A nanobody against a bacterial PPC domain-containing protein

A phenylalanine on a strand just past a short aspartate-glycine loop is the landmark of this site on a bacterial PPC domain-containing protein. A helix and neighbouring strands complete the surface. All structures and binding outcomes here were computed, not measured.

Target: MEYLQEENRYLLKLQRGEPVIDSLLRFFTREKIDTGFVRAIGALKNVELGYFDFATKVYLRNKFPATYELLSFQGNISLVDGFPFCHAHVVLGEPTFHTIGGHLFEAEVAVTFEALIEKSSRLVTRKFDPETGLKLWQLG

Starting nanobody: QVQLVESGGGLVQAGGSLRLSCAASGFISRFSGMAWYRQAPGKEREWVAAIRLYDSLTKYADSVKGRFTISRDNAKNTVYLQMNSLKPEDTAVYYCYVINSELYWGQGTQVTVSA

The predicted pose of the binder on its target:
């Protein structure tokens, strides 16, 4: 992993073979990034996606071993139980130029992962929401 | 898919000790954490303690700091909550929770602290 810092912004590159979410969490911990946003492009493989089923309050999960173009990575950073947590959704491109996407549990960097990370000066935590069973942002 | 089983609850006199266990089966990412929550009758669930699995960093709620210790078994997917100097205010159902994207709660284990 390589990075540059400019004020509250970080330009981050993950190398081929690195696990995306694990590497981001390690970076947030090291740089004390408790709240913020992540945007990225690149190429990923061994992607695990989820779709939250409101009726059961469980994620439908699937693993996609192929290599995909990372067309969109949109994530936010907040504290859960005092630790950094990255909530991310992705859009992935296939060789046919069709797409798949969903909630990202994890992926491996296939070629590169190139990110802008913006640290917020305001703390955001997540609180358990009884209606959904999810920990959701608590603002204000 | 992760499954959680809590154990170790019971009835204890004030000033006593209990050790809760949470056994996890299935895969948990090394950068995930596990936490203990508790819910007293008529109250909302409150966070008690958490441990991050890859480096065992611990965090505690102020109400239990110095009395409770969260730990993990490196050889097993098990997390413990050692509860010392128990008070009647610690009476609650204690729940284990995985911090990652999976929203699994255990069944809970009852802790009752009598005066």
């Amino acid at each position: 992993m390589e990075y540059l810092q400019e004020e509250n912004r970080y330009l981050l590159k993950l190398q081929r073979g690195e696990p995306v979410i694990d590497s981001l969490l390690r970076f947030f911990t090291r740089e004390k990034i408790d709240t913020g946003f992540v945007r990225a492009i690149g190429a990923l493989k061994n992607v695990e996606l989820g779709y939250f089923d409101f009726a059961t309050k469980v994620y439908l999960r699937n693993k996609f071993p192929a290599t995909y173009e990372l067309l969109s990575f949109q994530g936010n950073i907040s504290l859960v139980d005092g630790f950094p947590f990255c909530h991310a959704h992705v859009v992935l491109g296939e060789p046919t130029f069709h797409t798949i996407g969903g909630h990202l549990f994890e992926a491996e960097v296939a070629v590169t992962f190139e990110a802008l990370i913006e640290k917020s000066s305001r703390l955001v935590t997540r609180k358990f929401d009884p209606e959904t069973g999810l920990k959701l942002w608590q603002l204000g | 898919q992760v499954q959680l089983v809590e154990s170790g609850g019971g009835l204890v006199q004030a000033g006593g000790s209990l050790r809760l266990s949470c056994a996890a089966s299935g895969f948990i990412s090394r950068f995930s954490g596990m936490a203990w929550y508790r819910q007293a009758p008529g109250k909302e669930r409150e966070w008690v303690a958490a441990i991050r699995l890859y480096d065992s960093l611990t965090k505690y709620a102020d109400s239990v700091k110095g009395r409770f210790t969260i730990s993990r078994d490196n050889a097993k997917n098990t997390v413990y909550l050692q509860m010392n100097s128990l008070k009647p205010e610690d009476t609650a159902v204690y729940y284990c929770y995985v911090i990652n994207s999976e929203l699994y709660w255990g069944q809970g284990t009852q802790v009752t602290v009598s005066a």

Numbering is sequential along each chain, not by an antibody scheme. Initially, the nanobody's CDR2 gathered around that phenylalanine, target F83, while framework Y37 and W47 met target D81 and CDR1 touched the helix. Each trial mutated the best nanobody so far, called the reference.

Trial 1, R52N in CDR2, was predicted to impair binding. The arginine had hydrogen-bonded to target T29 and lain against F83. The variant could not be placed reliably, so what the shorter amide did there was unclear.

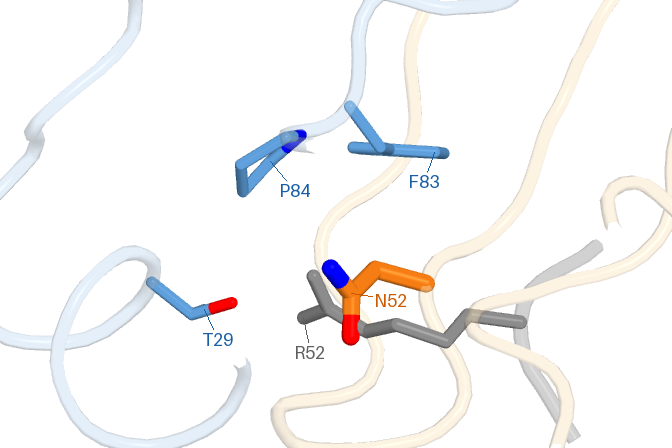
R52N near target T29, F83 and P84, with the old side chain gray, the new one orange and target residues blue. Throughout, dashed lines are the polar contacts of just the one model drawn; the description keeps to bonds found in a majority of the models.

Trial 2, G33V in CDR1, gave a predicted gain and became the reference. Glycine had made no consistent contact, whereas valine rested on target F83. A small hydrophobic side chain probably helped cover the ring, although binder I99 lost its own contact with it.

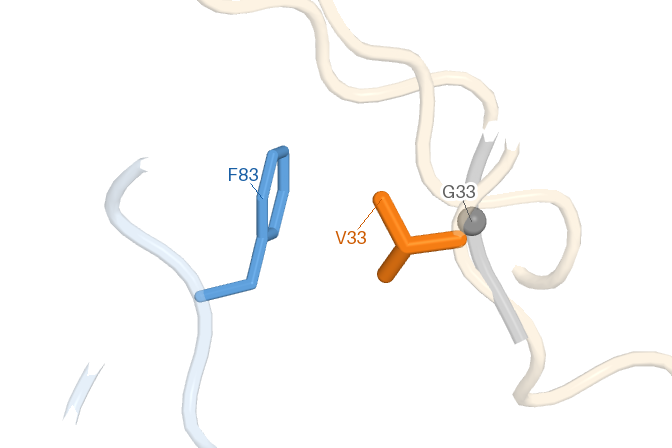
G33V beside target F83.

Trial 3, K59F+L103Y, produced a large predicted loss. In CDR2, K59 had lain across target G82 and F83 and hydrogen-bonded to the G82 backbone, which phenylalanine's side chain cannot do. L103 in CDR3 had no steady partner. No dependable pose emerged, and neither mutation could be blamed alone.

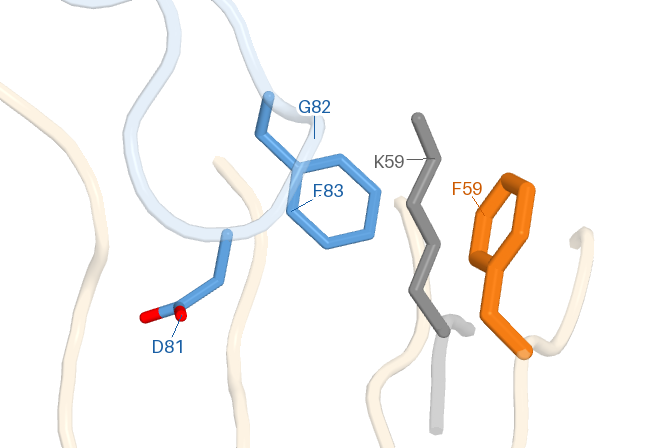
K59F near target D81, G82 and F83.

Trial 4, F31I+R52L, was expected to reduce affinity sharply. F31 in CDR1 had leaned on target D22 and R26, and R52 had engaged T29 and F83. The pair removed an aromatic ring and a hydrogen-bond donor together, but the pose was too uncertain to show which mattered.

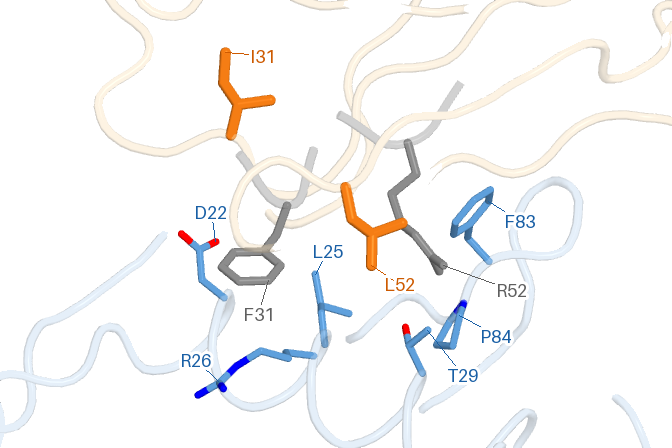
F31I+R52L near target D22, L25, R26, T29 and F83.

Trial 5, F31N+I99V+S101N, was predicted to be neutral and was not kept. N31 touched target D22 and L25 instead of D22 and R26. In CDR3, V99 retained target V80 but gave up D81 and F85, while N101 turned a glancing contact into a hydrogen bond with the target F105 backbone. Gains and losses may have cancelled.

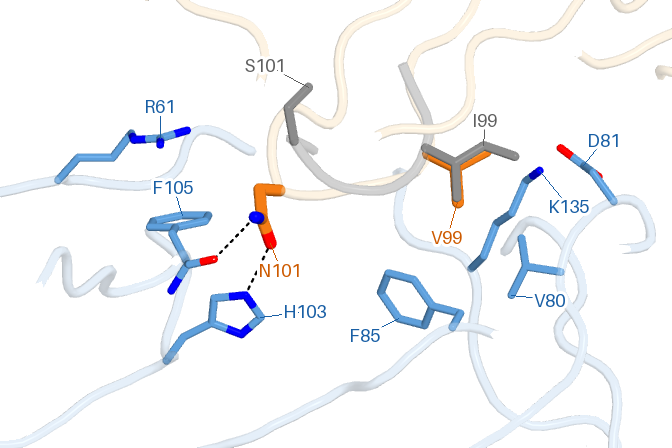
I99V and S101N near target V80, D81, F85 and F105.

Trial 6, F31H+T58V+K59T, made a much poorer predicted binder. F31's helix contacts and K59's hold on target G82 and F83 were both at stake, while T58 in CDR2 had no regular contact. Threonine may be too short to stand in for lysine, but this was a triple change with no trustworthy pose.

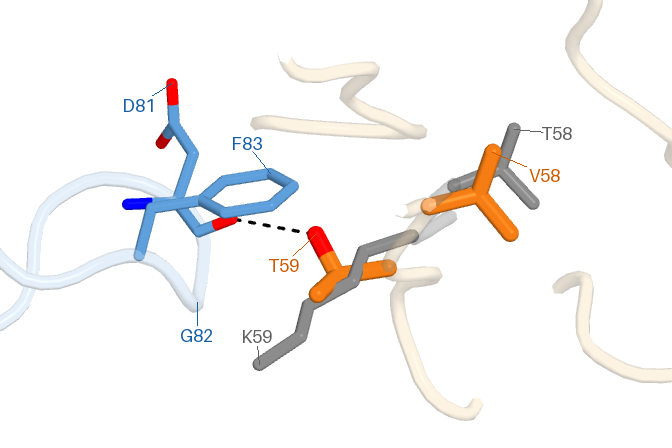
T58V and K59T near target D81, G82 and F83.

Trial 7, Y97K in CDR3, was predicted to be deleterious. The tyrosine had only grazed target K135. Placing a lysine near another lysine could have been unfavourable in this design, though the variant's position was too doubtful to confirm that.

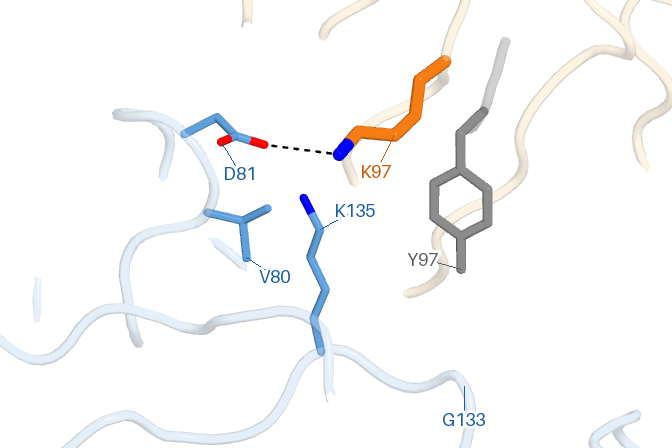
Y97K near target V80, D81 and K135.

Trial 8, S101G, was predicted to impair binding severely, and no clear pose remained. Serine had merely brushed target R61 and F105, so contacts did not explain the loss. Since asparagine had been tolerated here, glycine may have made CDR3 too flexible.

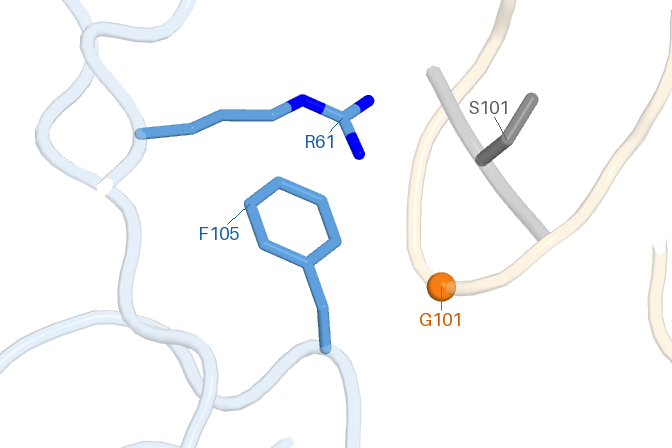
S101G, laid onto the earlier design's pose, near target R61 and F105.

Trial 9, S29R+S101M, left predicted binding about the same and was set aside. In CDR1, S29 had hydrogen-bonded to target D22. Arginine touched I21 and D22, bonded to the F105 backbone and formed a salt bridge with E106, while binder M101 found no lasting partner. More contacts did not mean a better prediction.

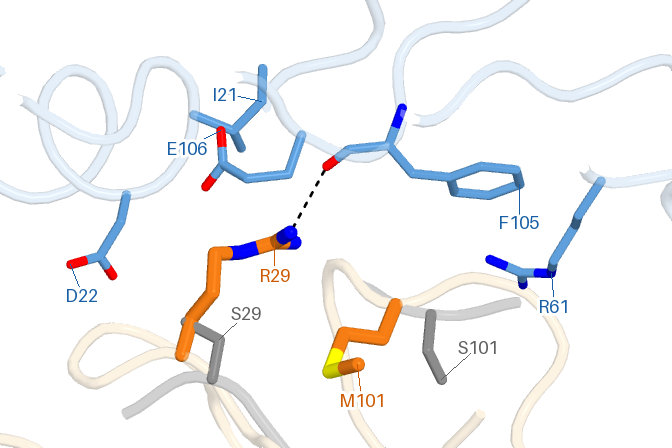
S29R+S101M near target I21, D22, F105 and E106.

Trial 10, V33S+R52S+E102G, was also predicted to be neutral, leaving the reference unchanged. Both serines still touched target F83, but the hydrogen bond from position 52 to T29 disappeared, and CDR3's G102 only skimmed the target F105 that glutamate had rested on. New helix contacts from binder R30, F31 and Y54 may have compensated.

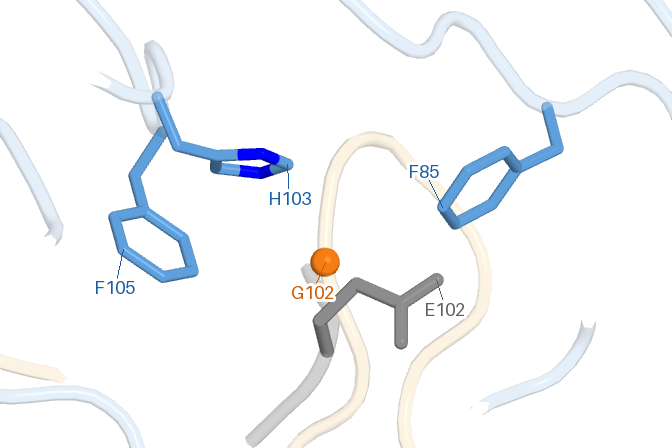
E102G near target F85, H103 and F105, with the old binder laid onto the new pose.

Trial 11, S29R+L57E+I99R, was expected to enhance affinity and became the reference. I99 had sat against target V80, D81 and F85. Arginine kept V80 and F85, formed a salt bridge with D81 and hydrogen-bonded to the backbones of V80, F83 and P84. That suits a long side chain with a charged, donor-rich tip, though the mutation was never isolated. R29 traded serine's hydrogen bond for packing on target D22 and E106, and CDR2's E57 touched F83 as leucine had. Binder K59 lost its bond to G82 in this model.

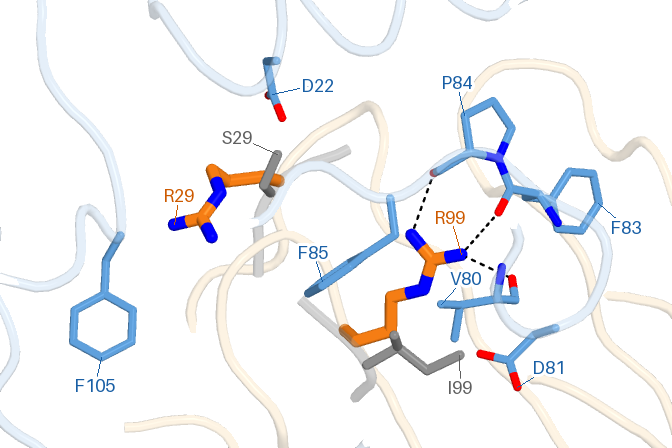
I99R and S29R near target D22, V80, D81, F83, P84 and F85.

Trial 12, R52N again, was predicted to be beneficial and was adopted. Asparagine preserved arginine's hydrogen bond to target T29 and its contact with F83. Nearby, binder Y54 gained a hydrogen bond to D22 and settled against L25, while F31 left the helix. The smaller residue perhaps made room for this rearrangement. Given trial 1, the benefit apparently depended on the mutations accepted in between.

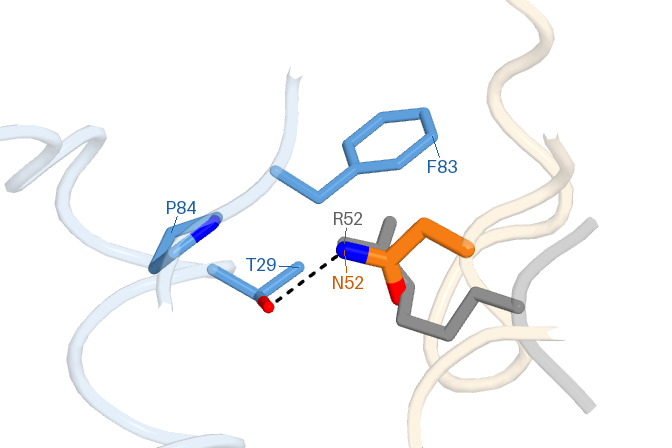
R52N near target T29, F83 and P84.

Trial 13, R29F+N100Y+E102D, brought a large predicted loss. R29 and E102 had formed salt bridges with target E48 and R61, respectively, and CDR3's N100 had lightly touched target I21, L25 and F85. Tyrosine might have crowded that spot, but without a credible pose the cause stayed open.

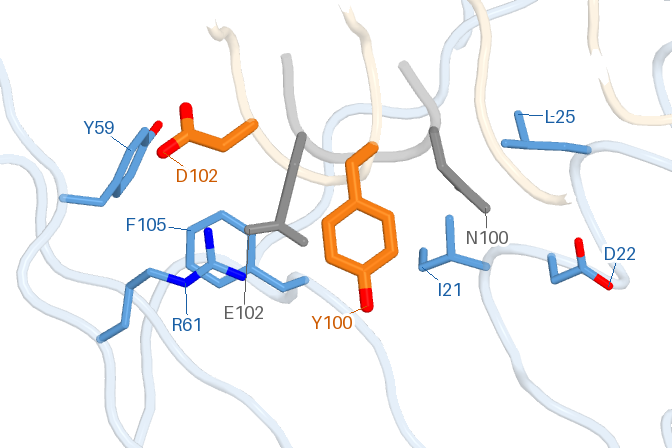
N100Y and E102D near target I21, L25, R61 and F105.

Trial 14, I28T+F31L+L103F, was predicted to improve binding, and all three were carried forward. In CDR1, I28 had scarcely touched target K63 and F31 had no steady contact, and neither replacement engaged the target. F103, unlike leucine, reached target F85 and K135. A ring lying against another ring and a lysine chain is a plausible explanation, though it was not tested alone.

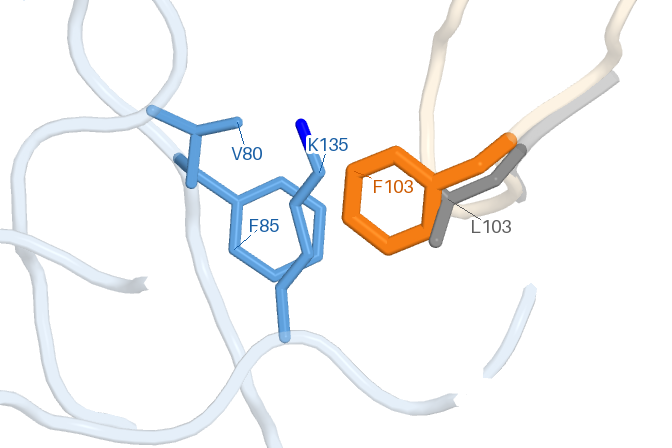
L103F near target V80, F85 and K135.

Trial 15, R29Y, made no real difference to predicted binding, so arginine stayed. Tyrosine still lay against target E48 and E106 and replaced the E48 salt bridge with a hydrogen bond. It also removed a positive charge close to target R61, which may have evened the trade.

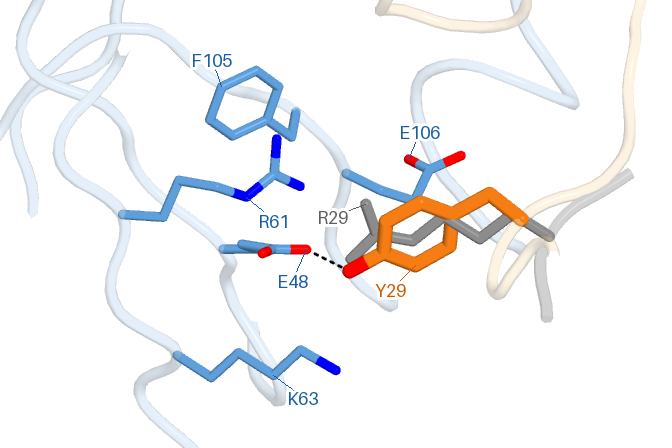
R29Y near target E48, R61 and E106.

Trial 16, Y97K+E102D, yielded a better predicted binder and became the reference. Y97 had been hydrogen-bonding to target D81 and K135, and lysine instead formed a salt bridge with D81 despite the like charge of K135. D102 kept glutamate's bridge to target R61 and its contact with F105. The lysine's changed surroundings may explain the contrast with trial 7, but the aspartate could also have contributed.

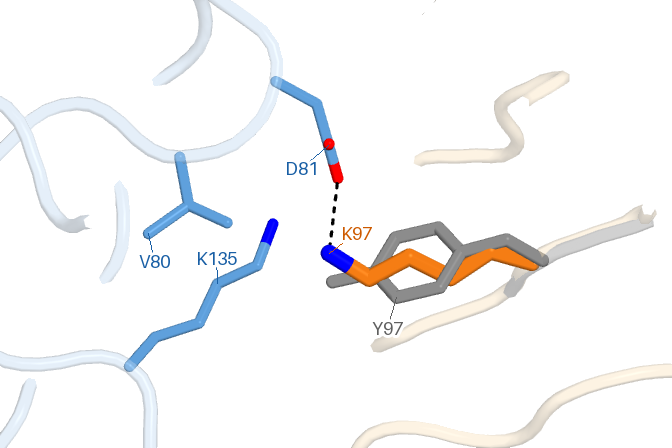
Y97K near target V80, D81 and K135.

That design was the overall best, a far better predicted binder than the start, with a confidently modelled interface. It carried I28T+S29R+F31L+G33V+R52N+L57E+Y97K+I99R+E102D+L103F.

Final nanobody: QVQLVESGGGLVQAGGSLRLSCAASGFTRRLSVMAWYRQAPGKEREWVAAINLYDSETKYADSVKGRFTISRDNAKNTVYLQMNSLKPEDTAVYYCKVRNSDFYWGQGTQVTVSA

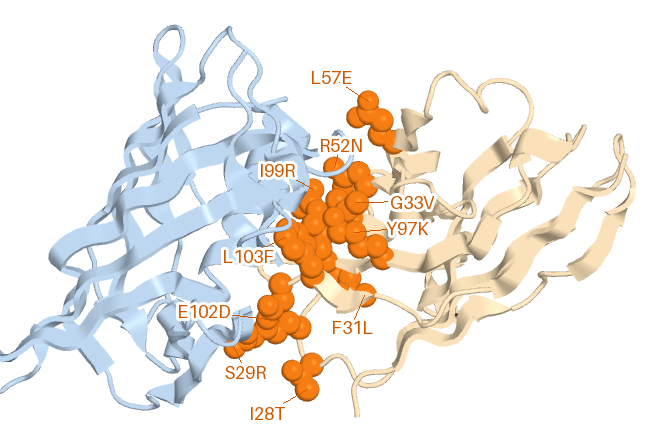
The final complex, with the target pale blue, the binder pale orange and side chains that differ from the start as orange spheres.

The predictions favor a binder that encloses target F83 and surrounds target D81 with donors and positive charge. Binder V33, A50, N52, E57 and K59 covered the ring, while Y37, K97 and R99 addressed the aspartate, with R99 also bonding to the nearby backbone. The hydrophobic V80 and F85 patch suited an aromatic residue at binder position 103, and the helix suited Y54 along with a compact polar residue at 52. Around the edge, charges were complementary: binder D102 with target R61, D55 and E57 with target K32, and R29 with target E48, where tyrosine did about as well.

The predictions argue against glycine at binder position 101 and, less firmly, against replacing K59 or putting tyrosine at 100, both tried only in combinations. They also caution against judging a mutation apart from its background, since R52N and Y97K were each predicted losses before becoming part of the best design.